Biochemist: This site on a CENP-V/GFA domain-containing protein from Pseudomonadota is mostly loops, mixing acidic side chains with aromatics and methionines. How does a nanobody satisfy both the charged and the greasy parts?

The target is: MTRTHSASCLCGTVTVTLRGEPAARANCHCATCRDFYGTPVLSATAWPPEQVHVEGASATFPHPAKSMSRTYCASCGEIVFGTNRLGMRVVPNSLAARAHGGQLPGDLQPTMHLFYRHRVIDVVDALPKFLDGWDGPTLDDAS

The starting nanobody is: DVQLQASGGGSVQAGGSLRLSCVASQNLSIFVNLGWYRQVPGSQRERVALILGSFASYAGSVEGRFTISRDNAKNSIYLQMNNLKPEDSAVYYCRATHRISYWGQGTQVTVSS

Co-folded model of the target and the binder:
């Protein structure tokens, strides 16, 4: 059975439906995500675009310098997903958490921190803290 | 603690195949990523193939020729290497990351023309 998650923006105008498993589940500390999404850490899931269905009036803002964009509700302004340079849809965990009474479902929980080298806040948890991409070393590897 | 034991390397003629194995001392489910790297003397270790969840990623130079897989029941990760080329000659290391990265001891692959 293929698992499905459905979530809406704050005002309910835009609905995002996620089918199957995400390609990645992470807390991203990179400066680009911080600046583009307006958050010190972007907690999100990344999905092949064919696994993401979007309904409702939304608009897209392309990043001025990078091959990425963010899509937001045309009515309330909430970012519902972004598109990264690999073509993946990046869905902020806030949407899924709202759909589940403020609790992020277990199958969407982050498994790692990415680009921890560029962090603006320290996080104390048991997750691997990759200094850069997930194919590189963690903070603790360098100890 | 986690230990990884790599095996399956050897000598083969160009066009041949080899299958590398890596056995972990822990269930594979505890690892965020699993995969294979390779290194030639004097060069940096380079990514060959990694699994992140259900998603597999390959270096461009091996895509279509190499296949990474896992068998959770045997705590094992495999690299099927087909149509081998002399430039594939290297020491191959398996890697698994939980909180830190764990590395196998390496297994030598030598491809002769």

Structural biologist: All structures and outcomes here come from computation, not experiment. Numbering is sequential along each chain, not an antibody scheme. Initially, CDR1 and CDR2 cover target M112 and W134, framework Y37 and R47 hold target D135, and CDR3 reaches target D140 and D141. Each round is compared with the best design so far, the reference.

Biochemist: Should L52F be avoided?

Structural biologist: Yes, predicted binding drops. In CDR2, L52 nestles against target A24, M112 and W134. With phenylalanine, the nanobody cannot be placed reliably, perhaps because the ring is too bulky.

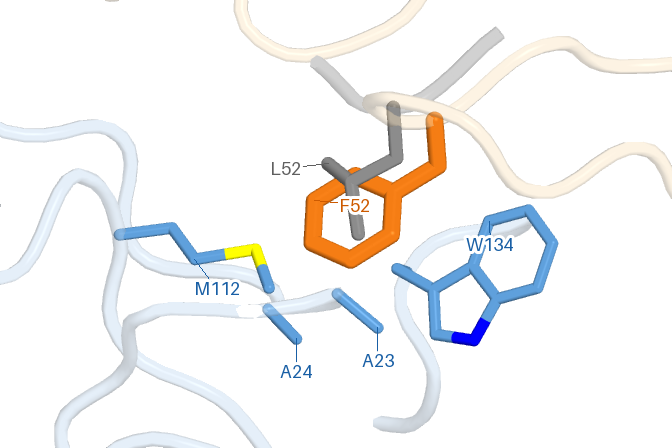
L52F beside target A24, M112 and W134, with the old side chain gray, the new one orange and target residues blue. Only one of the repeated predictions is pictured each time, with dashes for its possible hydrogen bonds; the discussion ignores those that don't recur across predictions.

Biochemist: How does N33D fare against the reference?

Structural biologist: It is predicted to fare far worse. In CDR1, N33 hydrogen-bonds to the backbone of target W134. Aspartate yields no dependable pose; a charge may be costly beside that aromatic residue.

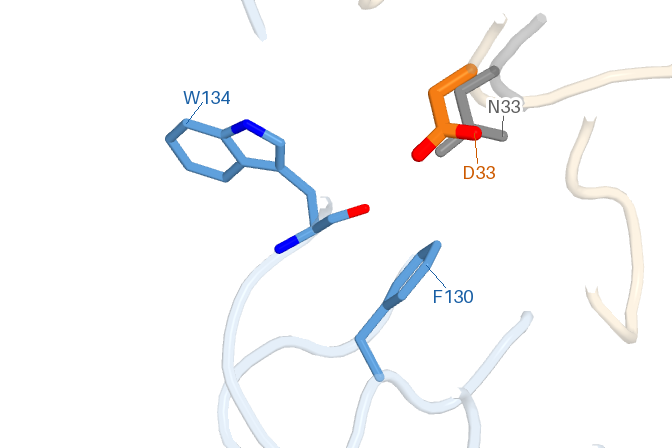
N33D beside target F130 and W134.

Biochemist: Does L52V raise, lower or preserve binding?

Structural biologist: It roughly preserves predicted binding, so the reference stays. Valine keeps target W134 but loses target A24 and M112, while binder F55 replaces binder S57 against the tryptophan. Leucine's full reach seems dispensable.

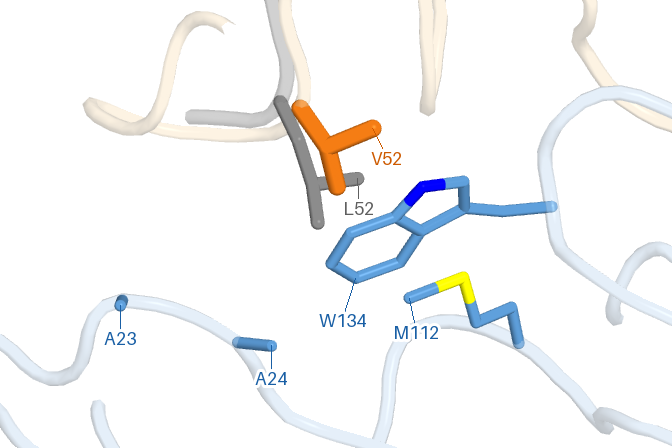
L52V beside target A24, M112 and W134.

Biochemist: Is R95F better, worse or the same?

Structural biologist: Far worse, by prediction. In CDR3, R95 hydrogen-bonds to the backbone of target D135 and G136. Phenylalanine cannot donate such bonds, which may be why no convincing complex emerges.

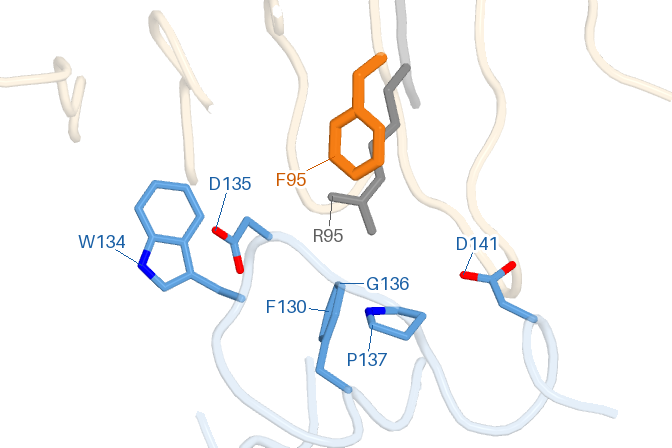
R95F near target W134, D135, G136 and D141.

Biochemist: Should L52F+H98I+I100A be avoided?

Structural biologist: Yes, computed binding falls sharply, and the pose is uncertain. In the reference's CDR3, H98 grazes target P128 and I100 rests on target D140. L52F is unfavorable alone, but the others' share is unknown.

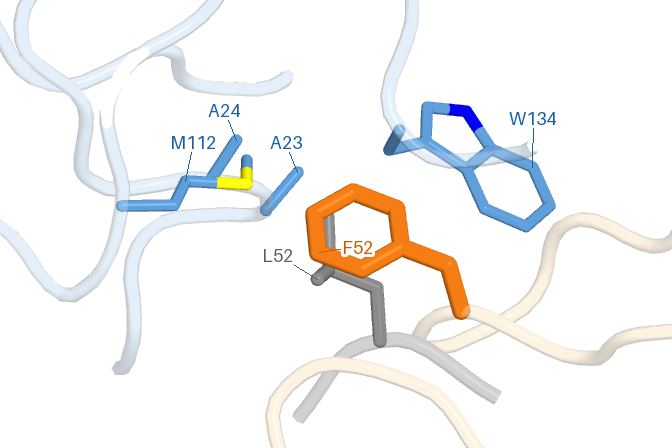
The L52F substitution near target A23, A24, M112 and W134.

Biochemist: How does N33V fare?

Structural biologist: It fares better in the model and becomes the reference. Valine trades the hydrogen bond to target W134's backbone for packing against target F130 and W134. Given aspartate's result, this aromatic patch seems to prefer a small nonpolar partner.

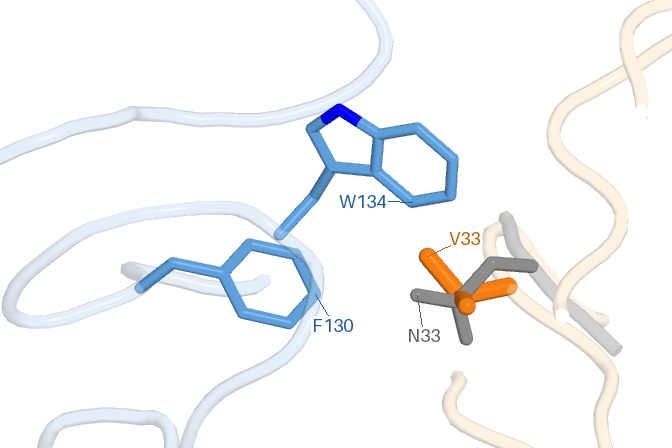
N33V beside target F130 and W134.

Biochemist: What does L52K+F55L+R99M do to binding?

Structural biologist: It greatly lowers predicted binding, leaving no trustworthy pose. Lysine brings charge to L52's nonpolar site, and methionine cannot reproduce R99's salt bridge to target D140 or its side-chain bond to target D125's backbone. Binder F55 only brushes target A23 and W134 beforehand. No single cause is isolated.

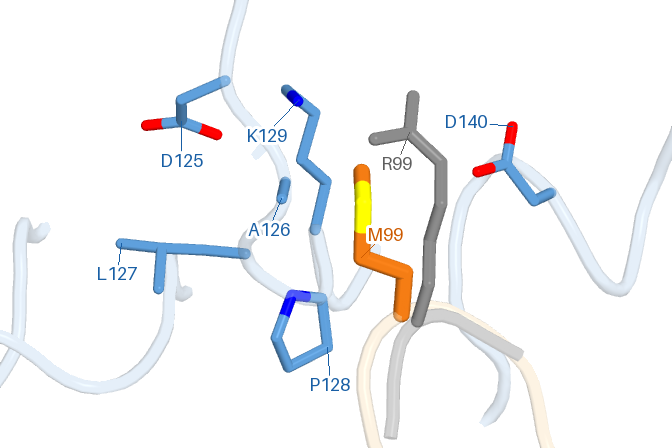
R99M, overlaid on the earlier design's pose, near target D125, K129 and D140.

Biochemist: Is S54Y+F55P+S57T better, worse or the same?

Structural biologist: Worse, as modelled. In CDR2, S54 skims target E21, whereas Y54 packs against it and bonds backbone to backbone with target P22. But P55 and T57 make no lasting contact, and binder V33 also leaves target W134. Uncovering that tryptophan may outweigh the gains.

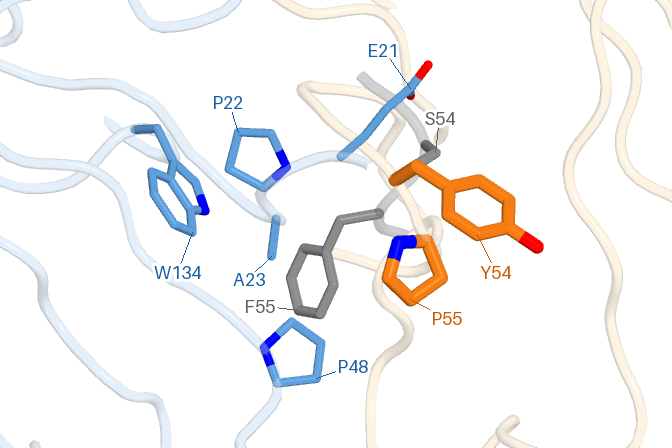
S54Y+F55P near target E21, P22, A23 and W134.

Biochemist: Should V32I+L52S+R95G be avoided?

Structural biologist: Yes, expected binding drops steeply, with no reliable placement. In the reference, V32 sits against target T111, M112 and P128, while R95 bonds to target G136's backbone and pairs with target D141. Glycine removes that side chain and serine makes position 52 polar; either could contribute, as could the larger isoleucine.

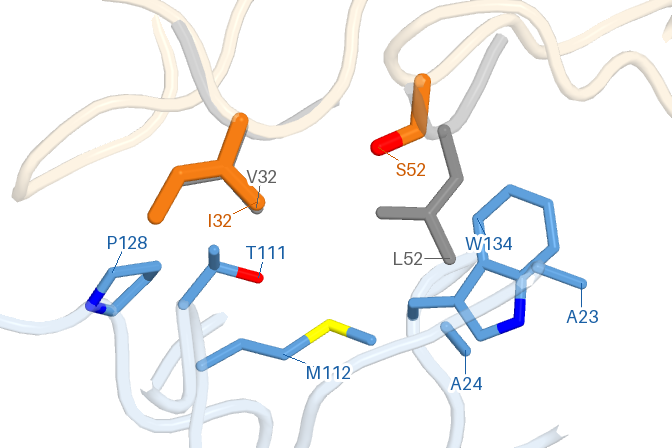
V32I+L52S, overlaid on the earlier design's pose, near target T111, M112, P128 and W134.

Biochemist: How does S54N compare?

Structural biologist: It fares about equally in the prediction and is not kept. Asparagine turns a glancing contact with target E21 into a hydrogen bond, and binder R95 gains one to target W134's backbone. Losses may offset these: R95's salt bridge to target D141, and binder S57's packing against the tryptophan.

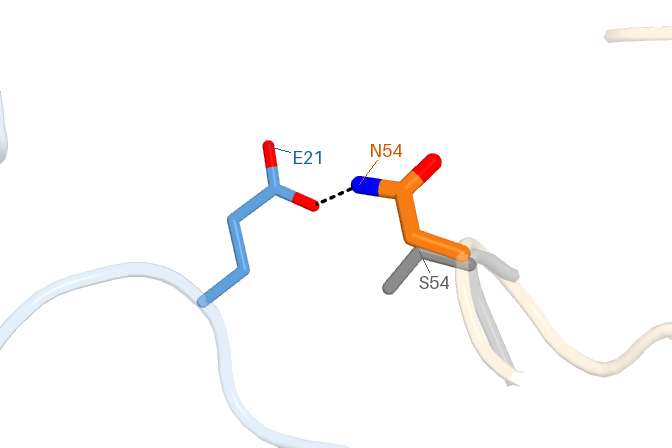
S54N beside target E21.

Biochemist: Does L50K raise, lower or preserve binding?

Structural biologist: It lowers predicted binding. In CDR2, L50 lies against target W134 and D135. Lysine keeps only the tryptophan, forming no salt bridge with the aspartate. Binder V33 and S57 also lose the tryptophan, and new hydrogen bonds elsewhere apparently fail to compensate.

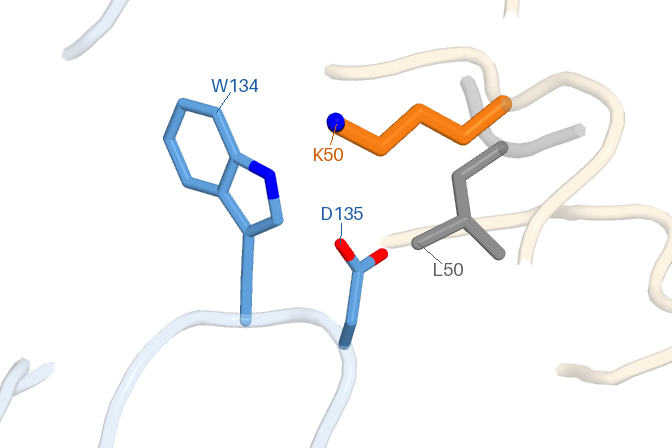
L50K beside target W134 and D135.

Biochemist: Is G53S+S54N+T97V better, worse or the same?

Structural biologist: Better, by computation, and all three enter the reference. In CDR3, V97 keeps threonine's contact with target F130 and adds target P128. S53 lightly meets target E21, P22 and A23, where glycine has no stable contact, and N54 only grazes that glutamate. Binder R95 gains a bond to target W134's backbone, though binder V33, L50 and S57 stop packing against that residue. Valine's nonpolar fit is a plausible reason, but no variant isolates it.

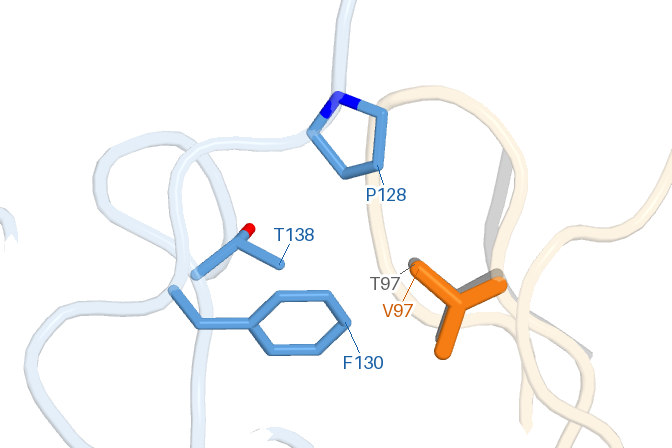
T97V beside target P128, F130 and T138.

Biochemist: Should S101G be avoided?

Structural biologist: Yes, modelled binding drops. In CDR3, S101 hydrogen-bonds to target D141 through both backbone and hydroxyl. Glycine keeps only the backbone bond, and binder R95 loses its bond to target W134. The missing hydroxyl or a looser loop could be responsible.

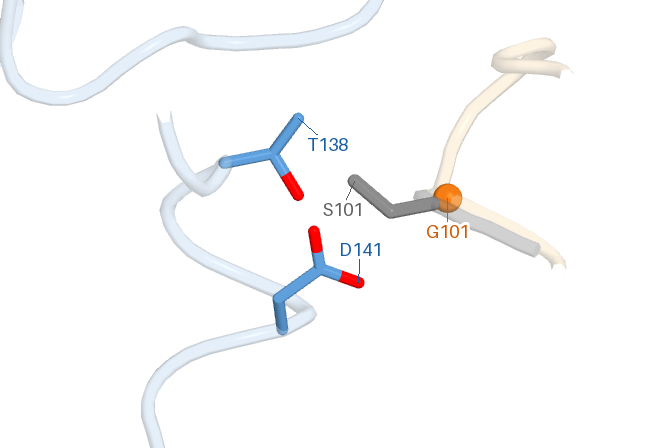
S101G beside target T138 and D141.

Biochemist: How does L50R+S53N+S101R fare?

Structural biologist: It is predicted to fare worse. R50 replaces packing against target D135 with a salt bridge and reaches target W134. N53 bonds to target P22's backbone, and R101 exchanges the hydroxyl bond to target D141 for a salt bridge, also touching target P137. These apparent gains do not explain the result.

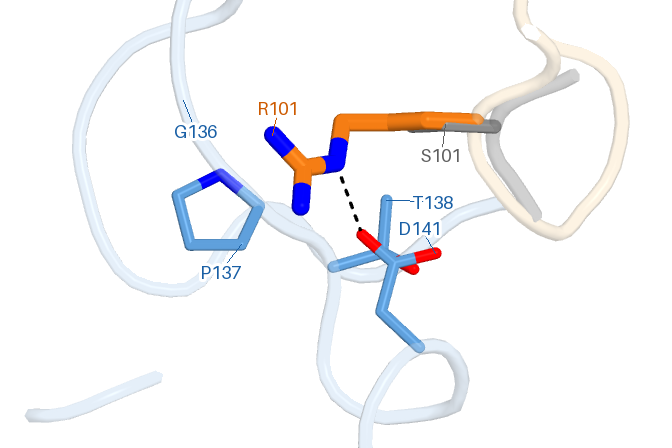
S101R near target P137, T138 and D141.

Biochemist: What does V32I+V33L+R99Q do to binding?

Structural biologist: It lowers computed binding greatly. I32 adds contact with target F130, while L33 shifts from that ring to target W134. Q99 rests on target A126 without arginine's salt bridge to target D140, and binder S101 loses its backbone bond to target D141. A weakened hold on those acids or crowding in CDR1 may be responsible.

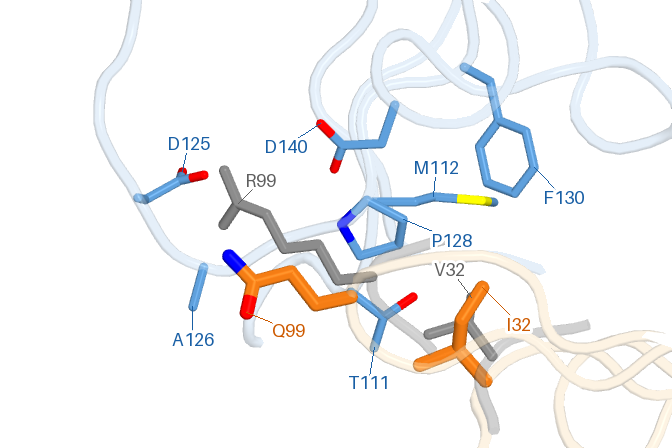
V32I+R99Q near target M112, A126, F130 and D140.

Biochemist: Is S57D better, worse or the same?

Structural biologist: Better in the prediction, so it is kept. S57 in CDR2 has no persistent contact in the reference, whereas aspartate hydrogen-bonds to target W134, presumably through the indole NH. Binder F55 also settles against that tryptophan, while binder L52 loses target A24.

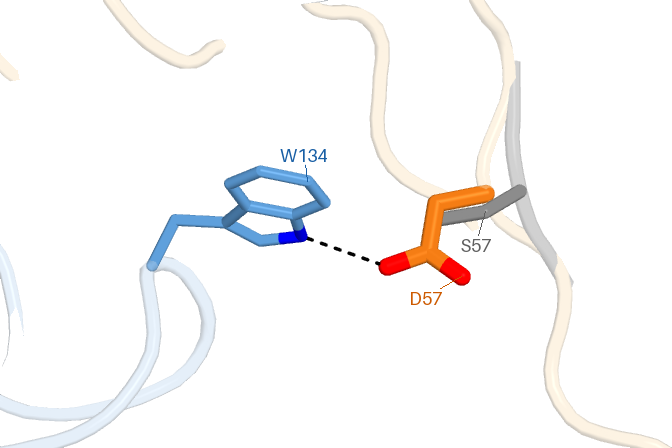
S57D beside target W134.

Biochemist: Which design is best overall?

Structural biologist: The one carrying N33V+G53S+S54N+S57D+T97V, with a confidently modelled interface and far better predicted binding than the start.

Its sequence is: DVQLQASGGGSVQAGGSLRLSCVASQNLSIFVVLGWYRQVPGSQRERVALILSNFADYAGSVEGRFTISRDNAKNSIYLQMNNLKPEDSAVYYCRAVHRISYWGQGTQVTVSS

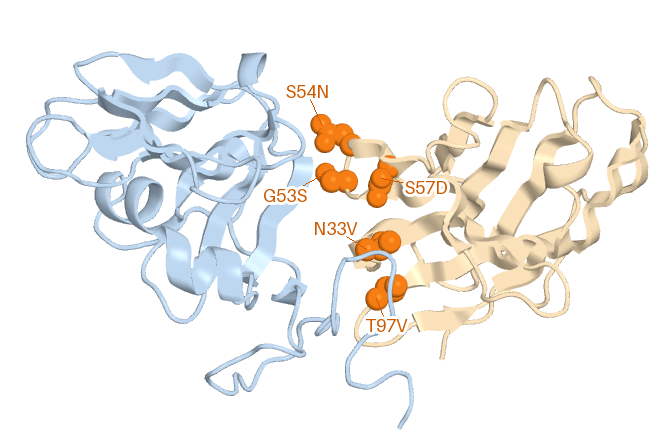
The final complex, with the target pale blue, the binder pale orange and side chains differing from the start as orange spheres.

Biochemist: What does this target want from a binder?

Structural biologist: The predictions favor a compact nonpolar center: binder V32 against target T111, M112 and P128, valines at binder 33 and 97 against target F130, and leucine or valine at binder 52 beside target W134. That tryptophan also takes packing from binder F55 and a hydrogen bond from binder D57.

Around this center, they favor keeping binder R95 for the target's loop backbone and D141, binder R99 for target D140, and binder S101's hydroxyl for target D141, although R99 is only ever changed in combination. Framework Y37 and R47 hold target D135 but are never varied.

They disfavor aspartate at binder 33, phenylalanine at 52 or 95, lysine at 50 and glycine at 101. Acidic as the site is, added positive charge does not improve predicted binding in these rounds, even where new salt bridges form.